The target is an 8-oxo-dGTP diphosphatase from Budviciaceae, or possibly one domain of it.

Target sequence: MNNDILNLFIQRFQLRALPEPLSGRQTRQAAVLIPIVRKENPSILLTRRSSSLRHHPGQIAFPGGAADISDLSLSTTALREANEEIGLNPKDVSILGQLSPQDSISGYRVTPIIGLLPSGLQFKQNSDEVDSLFEVPLTHILRLQNYRTLSVYRRGKESNIYAVPYEEHFIWGLTASILRQLAIQTEFPA

Starting design, a 66-residue minibinder: DKLDEALLEFVESILKQYIKENGPKSSFELFEKFVKEMFERLGSSNYPEIEEKVPELWKKVKEEFQ

Structure prediction before any mutation:
Amino acid sequence: MNNDILNLFIQRFQLRALPEPLSGRQTRQAAVLIPIVRKENPSILLTRRSSSLRHHPGQIAFPGGAADISDLSLSTTALREANEEIGLNPKDVSILGQLSPQDSISGYRVTPIIGLLPSGLQFKQNSDEVDSLFEVPLTHILRLQNYRTLSVYRRGKESNIYAVPYEEHFIWGLTASILRQLAIQTEFPA
Amino acid sequence: DKLDEALLEFVESILKQYIKENGPKSSFELFEKFVKEMFERLGSSNYPEIEEKVPELWKKVKEEFQ
């Protein structure tokens, strides 16, 4: 019997329609790469941002950044930024698809791009942007029971804050929200 | 402040999961940094008044797993 977690994930991701995307024009677009490593126990690769950065120092994030006017697509944005930040060669990435965008506190509409990577790649961190890399098992990410949710009401608005801790890593905020969105999209069986 | 109380309950639930999963490898310094970051990003001006509660919360939850 084939117990390929990654194949089941791909099948379930492809079977469900994405939620209706945010409407309207956005002049401040960004993309992030959700890098899924192909191996027996597949994982998601995350970065810890450099402590020397002006914005969000030390935070856990996907590789990614703002769209450049020269980018042909948001997939191009995600791959270009991942190459700059961790030396990931775009030719090693198989794009599976994307999730519906989420708007960041910083005013960007962030589109998550899902990419599949072979195992064993050598990454070259840009120490000006990235302090470290780490992997989280896909099965941990896909279990909604691993998420903690807080609803906050501020100035007439309600918003949700998510966290999905793993080992020494406190993954929260937009990163956790995107990961949770992936879990919902697949409804991965227990 | 009700927001601060809700945030403290939230980080407590995260701490319980963290300590349960990590045991002796749990780091107070990493947890404290996470709490400070969360309060700062969510705009709480009361973190200095809450700062002393973080070690108390840590101790409380650690004792549950002894």
């Amino acid at each position: 019997m084939n117990n390929d977690i990654l194949n089941l994930f791909i099948q379930r991701f492809q079977l469900r329609a994405l939620p209706e995307p945010l409407s309207g024009r956005q002049t401040r677009q960004a993309a992030v790469l959700i890098p899924i490593v192909r191996k027996e126990n597949p994982s998601i690769l995350l970065t810890r941002r450099s402590s020397s950065l002006r914005h969000h120092p030390g935070q856990i994030a996907f590789p990614g950044g703002a769209a450049d006017i020269s980018d042909l697509s948001l997939s191009t944005t995600a791959l270009r930024e991942a190459n700059e930040e961790i030396g990931l060669n775009p030719k090693d990435v198989s794009i599976l698809g994307q999730l519906s965008p989420q708007d960041s506190i910083s005013g960007y509409r962030v589109t998550p791009i899902i990419g599949l990577l072979p195992s064993g790649l050598q990454f070259k961190q840009n120490s000006d942007e990235v302090d470290s890399l780490f992997e989280v098992p896909l099965t941990h990410i896909l279990r909604l029971q691993n998420y903690r949710t807080l609803s906050v009401y501020r100035r007439g608005k309600e918003s949700n804050i998510y966290a999905v801790p793993y080992e020494e890593h406190f993954i929260w905020g937009l990163t956790a929200s995107i990961l949770r969105q992936l879990a919902i999209q697949t409804e991965f069986p227990a | 402040d009700k927001l601060d109380e809700a945030l403290l309950e939230f980080v407590e639930s995260i701490l319980k999961q963290y300590i349960k999963e990590n045991g002796p490898k749990s780091s107070f310094e990493l947890f404290e940094k996470f709490v400070k970051e969360m309060f700062e990003r969510l705009g709480s001006s009361n973190y200095p008044e809450i700062e002393e509660k973080v070690p108390e919360l840590w101790k409380k939850v650690k004792e549950e797993f002894q």

All structures and binding outcomes here are computational estimates, and none has been measured.

The binder lays two helices across a face of the target built largely from strands. On helix 1, Phe10 rests against target Arg148, Thr149, Leu150 and Ile161, Ile14 meets target Arg148, Ala163, Pro165 and Phe170, and Gln17 hydrogen-bonds to target Arg148. On helix 2, Phe31 and Phe34 touch target Phe170, while Phe34, Glu37, Met38 and Arg41 gather around target Trp172. Each mutant is made from and compared with the reference, the best design so far.

Problem: What does Phe10Tyr/Tyr18Lys/Leu42Glu, spanning both helices, do to the starting design?

Solution: It is predicted to destabilize the complex severely, leaving no reliable pose. Phe10 gains a hydroxyl, and charges replace Tyr18, which lay against target Glu167 and Phe170, and Leu42, which lay against target Ile161. Lost nonpolar contact is a plausible cause, though no single swap can be blamed.

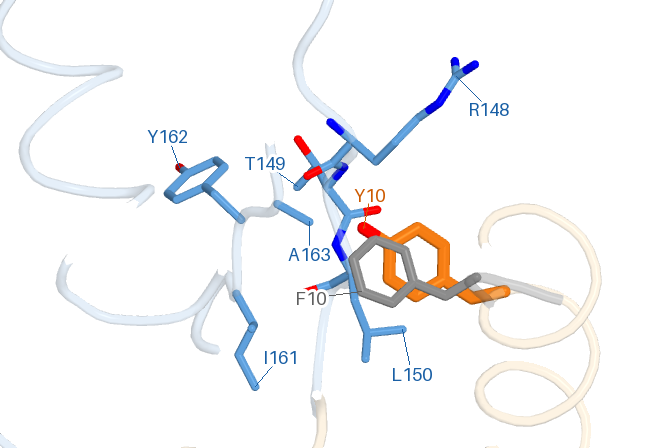
Phe10Tyr near target Arg148, Leu150 and Ile161, with the old side chain gray, the new one orange and target residues blue. Here and below, any dashes link polar atoms that lie close in one sampled model; a bond that most other predictions lack is treated as absent in the text.

Problem: How does reversing a charge on helix 2 with Arg41Glu affect the complex?

Solution: Predicted stability is about the same, so the reference stays. Like arginine, glutamate hydrogen-bonds to target Gln59 and touches Trp172, and it adds a bond to target His56. These neutral polar partners seem to accept either charge.

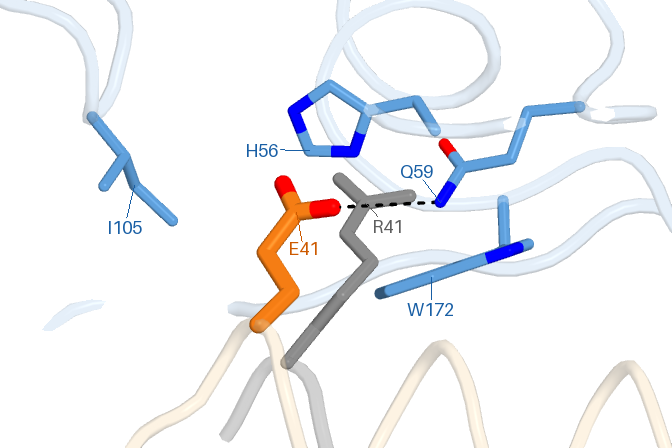
Arg41Glu with target His56, Gln59 and Trp172.

Problem: What follows from Ala6Ile/Glu37Tyr/Leu42Lys, across both helices?

Solution: These swaps are predicted to destabilize the complex greatly, and no dependable pose emerges. Ala6 only grazed target Leu150, whereas Glu37 hydrogen-bonded to target Gln59. A bulky ring at 37 or a charge beside target Ile161 could be responsible.

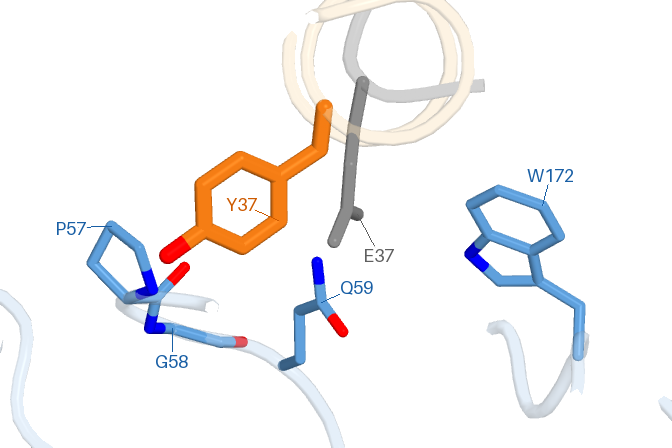
Glu37Tyr overlaid on the reference pose, near target Gln59 and Trp172.

Problem: Does shortening an acid on helix 1 with Glu21Asp matter?

Solution: No real change in stability is predicted, and the swap is dropped. Glutamate only brushed target His140 and Pro165, and aspartate makes no lasting contact, so there was probably little to lose.

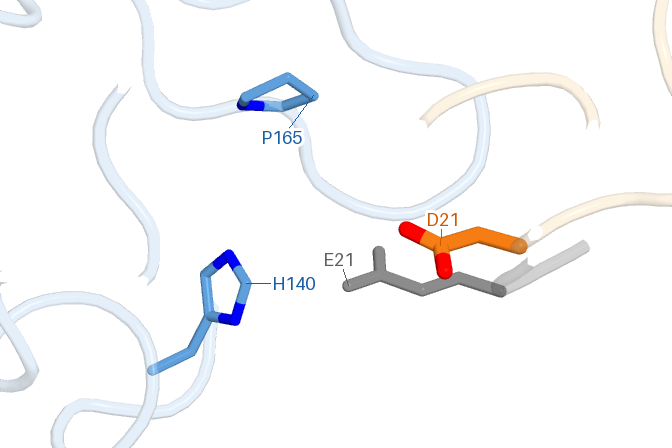
Glu21Asp beside target His140 and Pro165.

Problem: How does Ala6Gly/Tyr18Phe/Leu42Lys, on both helices, fare?

Solution: The mutant is predicted to destabilize the complex sharply and cannot be placed with confidence. Glycine can weaken a helix, phenylalanine lacks the hydroxyl Tyr18 carried near target Glu167, and lysine again replaces a nonpolar neighbor of target Ile161. Their effects cannot be separated.

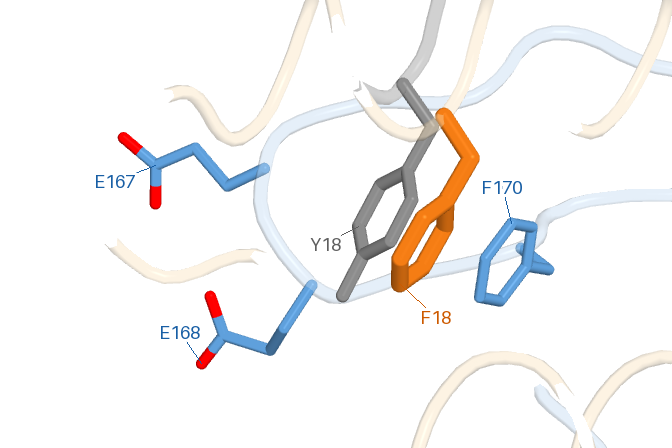
Tyr18Phe overlaid on the reference pose, near target Glu167, Glu168 and Phe170.

Problem: What is the effect of Phe31Asp on helix 2?

Solution: This one swap is predicted to destabilize the complex drastically, with no trustworthy pose remaining. Phe31 lay against target Phe170. Aspartate cannot replace that aromatic contact, and its charge may be unwelcome near target Glu168.

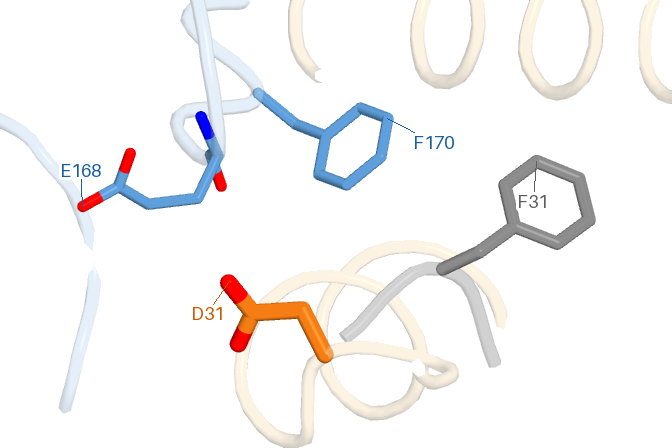
Phe31Asp overlaid on the reference pose, near target Glu168 and Phe170.

Problem: What happens when Ala6Trp puts a large ring on helix 1?

Solution: The complex is predicted to be about as stable as before, and alanine stays. Tryptophan settles against target Leu150 and Val152, where alanine hardly reached Leu150. There is room here, but filling it apparently adds little.

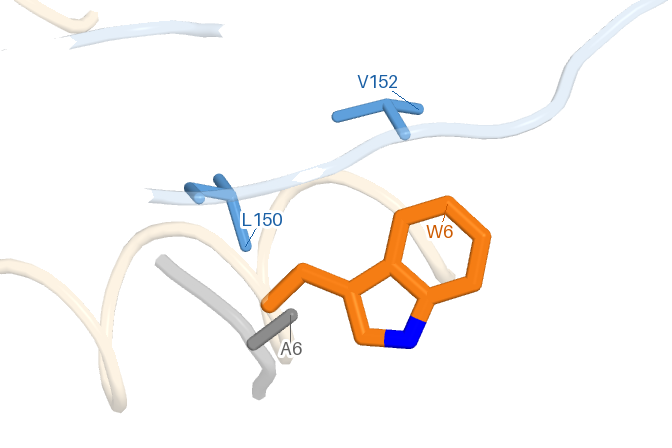
Ala6Trp with target Leu150 and Val152.

Problem: What does trimming a helix 2 side chain with Glu37Ala do?

Solution: It is predicted neither to stabilize nor to destabilize the complex appreciably, so the reference stands. The hydrogen bond to target Gln59 disappears, and alanine only skims Gln59 and Trp172. Binder Arg41 gains a bond to target His56, which may compensate.

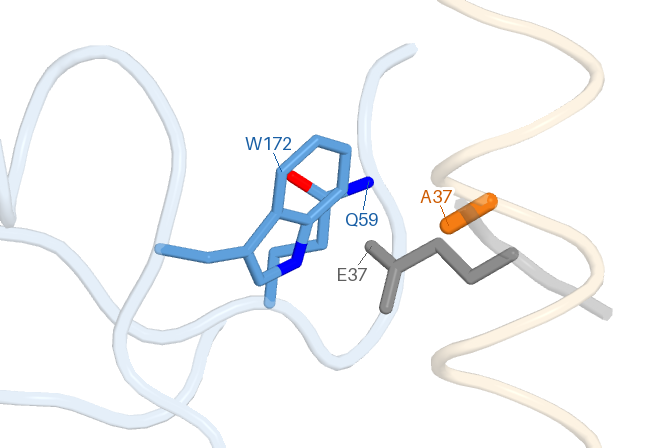
Glu37Ala with target Gln59 and Trp172.

Problem: How does the complex respond to Met38Gln on helix 2?

Solution: The swap is predicted to destabilize it greatly, and no convincing pose is found. Methionine rested on target Trp172. Glutamine is similar in length but polar, which suggests that this spot needs a nonpolar side chain.

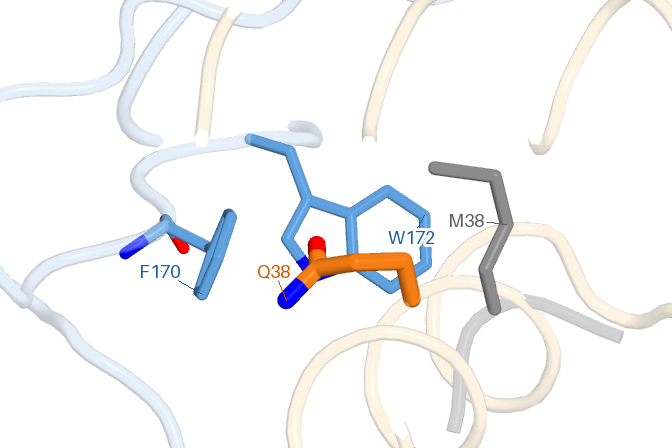
Met38Gln overlaid on the reference pose, near target Phe170 and Trp172.

Problem: What comes of Ile14Met in the middle of helix 1?

Solution: It is predicted to destabilize the complex and is discarded. Methionine keeps target Arg148, Ala163 and Pro165 but loses Phe170, while binder Phe10 loses target Ile161. A compact, branched side chain may fit better than a long, flexible one.

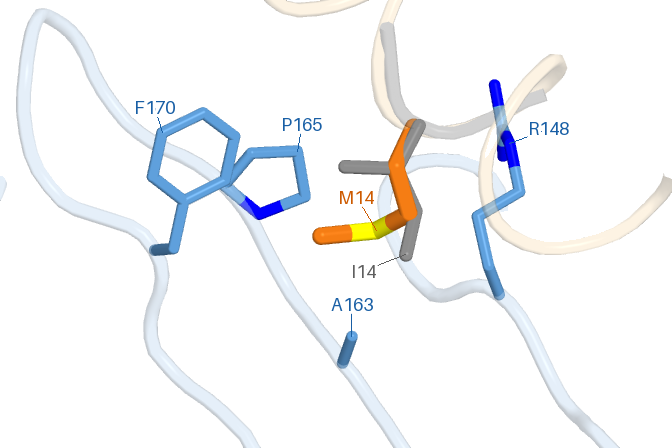
Ile14Met with target Arg148, Ala163, Pro165 and Phe170.

Problem: What does Phe10Tyr/Leu30Val/Leu42Phe, on both helices, bring?

Solution: The combination is predicted to destabilize the complex strongly. Yet Tyr10 keeps the old contacts and adds hydrogen bonds to the target backbone at Arg148, Ile161 and Ala163. Val30 trades target Glu168 for Phe170, and Phe42 retains leucine's contacts. Binder Lys33 nears the like-charged target Arg48 and binder Ile14 loses target Pro165, but the contacts do not explain so large a loss.

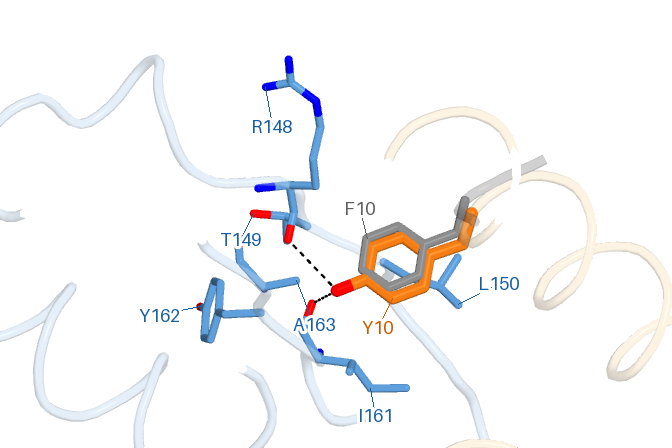
Phe10Tyr with target Arg148, Ile161 and Ala163.

Problem: What is the result of Gln17Leu on helix 1?

Solution: Leucine is predicted to stabilize the complex, and this mutant becomes the reference. The hydrogen bond to target Arg148 gives way to close contact with that residue, target Pro165 stays covered, and binder Ser13 now touches Arg148 too. Proline's ring and arginine's hydrocarbon stem probably suit a nonpolar partner.

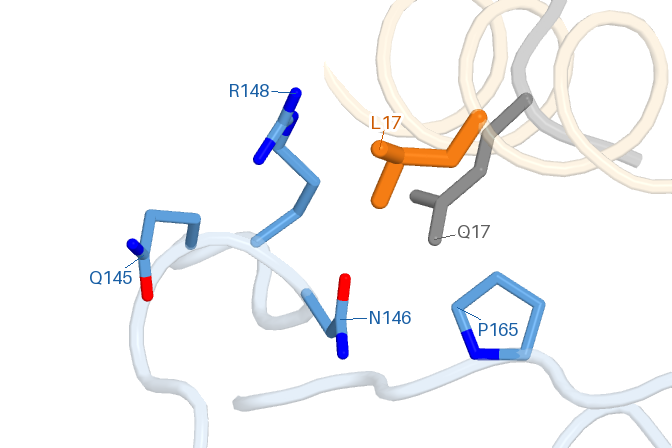
Gln17Leu with target Asn146, Arg148 and Pro165.

Problem: How does Leu3Tyr/Leu17Ile/Tyr18Met, all on helix 1, compare with the new reference?

Solution: It is predicted to destabilize the complex markedly. Tyr3 reaches target Val152 and Arg154, Ile17 keeps leucine's partners, and Met18 extends beyond target Phe170 to Pro165, Glu168 and His169. However, binder Leu7 loses target Leu150 and binder Ser13 loses target Arg148. The helix may sit less well despite its added contacts.

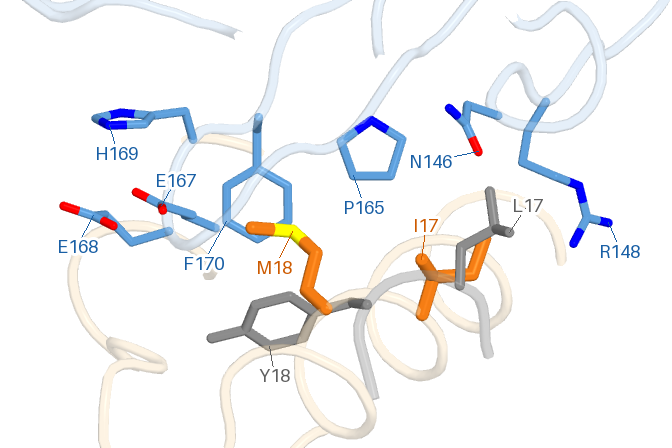
Tyr18Met and Leu17Ile with target Arg148, Pro165 and Phe170.

Problem: What happens with Ile14Asp/Asn22His/Arg41Met, across both helices?

Solution: The trio is predicted to destabilize the complex heavily, leaving its pose uncertain. Asn22 hardly touched target Glu167, but Arg41 hydrogen-bonded to target Gln59, which methionine cannot be expected to match. A charge at 14, among target Ala163, Pro165 and Phe170, is a likely culprit, though it is not tested alone.

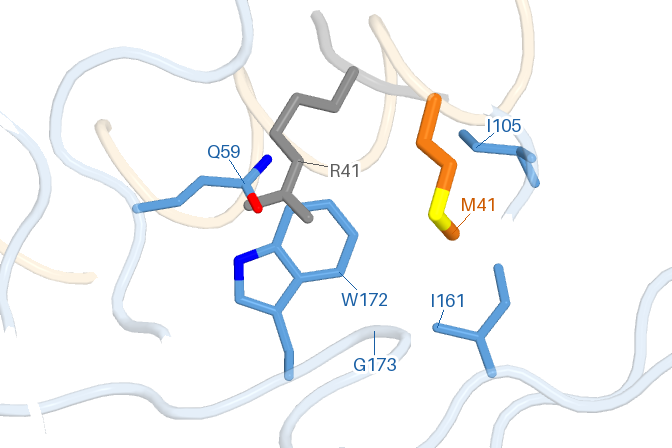
Arg41Met with target Gln59 and Trp172.

Problem: What does Leu17Ala do on helix 1?

Solution: Alanine is predicted to destabilize the complex, so leucine stays. The short side chain scarcely reaches target Arg148 and Pro165, and a new hydrogen bond from binder Glu21 to the backbone of target Glu167 does not make up for it. Position 17 seems to need bulk as well as nonpolar character.

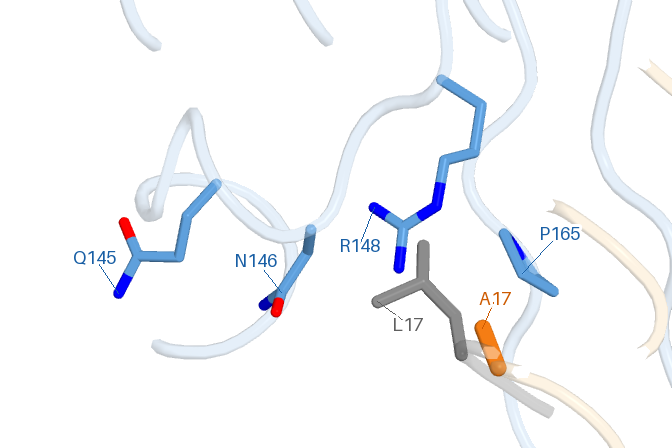
Leu17Ala with target Arg148 and Pro165.

Problem: How does Asn22Asp/Met38Arg/Arg41Tyr, on both helices, turn out?

Solution: It is predicted to destabilize the complex profoundly, and no pose can be trusted. An acid appears near target Glu167, a charge replaces the methionine on target Trp172, and the arginine that bonded to target Gln59 is gone. Arg38 echoes the polar Gln38, but any of the three could contribute.

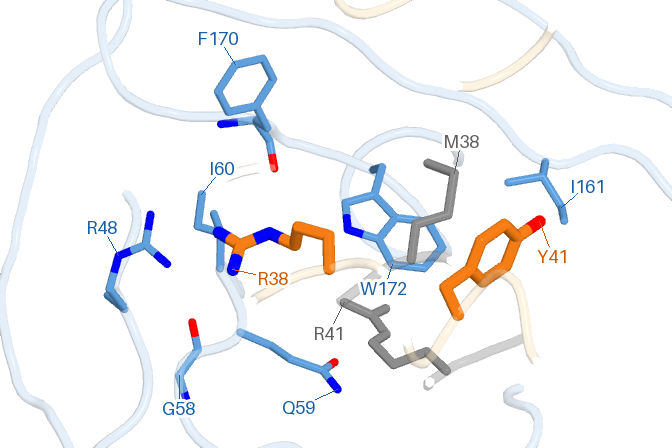
Arg41Tyr and Met38Arg overlaid on the reference pose, near target Gln59, Phe170 and Trp172.

Problem: What is the effect of Ile14Thr/Glu21Gln/Met38Val, across both helices?

Solution: Together these swaps are predicted to stabilize the complex, and all are kept. Threonine, branched like isoleucine, gives up target Arg148 but holds Ala163, Pro165 and Phe170. Gln21 sheds a charge and brushes target Glu167 and nearby residues, while Val38 keeps a nonpolar contact with target Trp172. Binder Asn22 and Glu37 gain hydrogen bonds to the target's Glu167 backbone and Trp172, respectively, although binder Lys33 nears target Arg48. No swap can be credited alone.

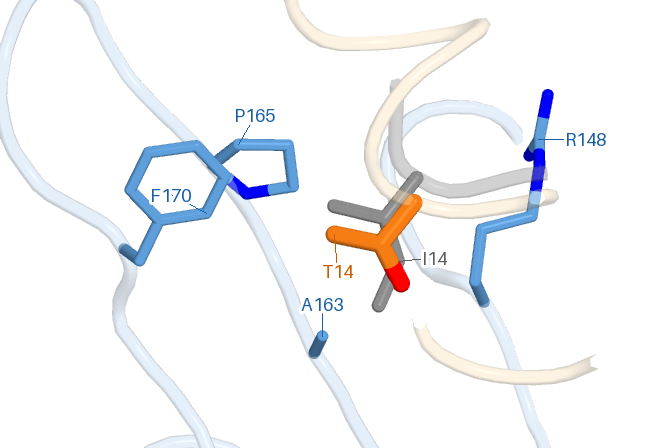
Ile14Thr with target Arg148, Ala163, Pro165 and Phe170.

The best design carries Ile14Thr/Gln17Leu/Glu21Gln/Met38Val. Its interface is modelled with confidence, and its complex is predicted to be far more stable than the starting one.

Final sequence: DKLDEALLEFVESTLKLYIKQNGPKSSFELFEKFVKEVFERLGSSNYPEIEEKVPELWKKVKEEFQ

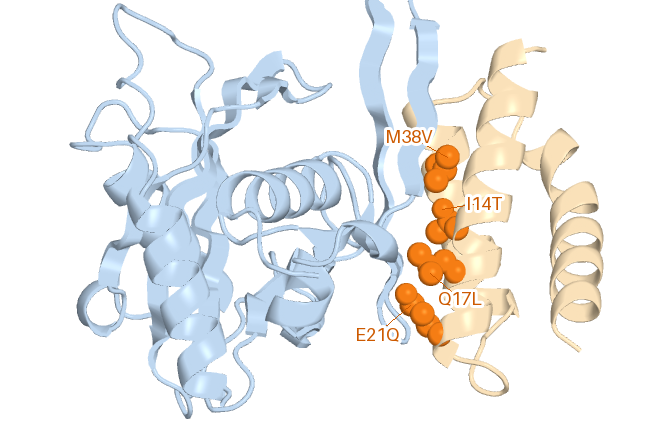
The final complex, with the target pale blue, the binder pale orange and side chains that differ from the start as orange spheres.

The predictions favor a binder that covers two patches of this target. Over target Arg148, Ala163 and Pro165, they favor a sizable nonpolar residue at binder position 17, leucine being the best seen, and a compact, branched one at 14. Around target Phe170 and Trp172, they favor an aromatic ring at 31 and a nonpolar side chain at 38. Binder Phe10, Tyr18 and Leu42 also carry the interface and seem best retained, though they change only alongside other swaps. Positions 6, 21, 37 and 41 each tolerate at least one substitution. The predictions disfavor aspartate at 31, glutamine at 38, methionine at 14 and alanine at 17, and more tentatively any charge at 14, 38 or 42.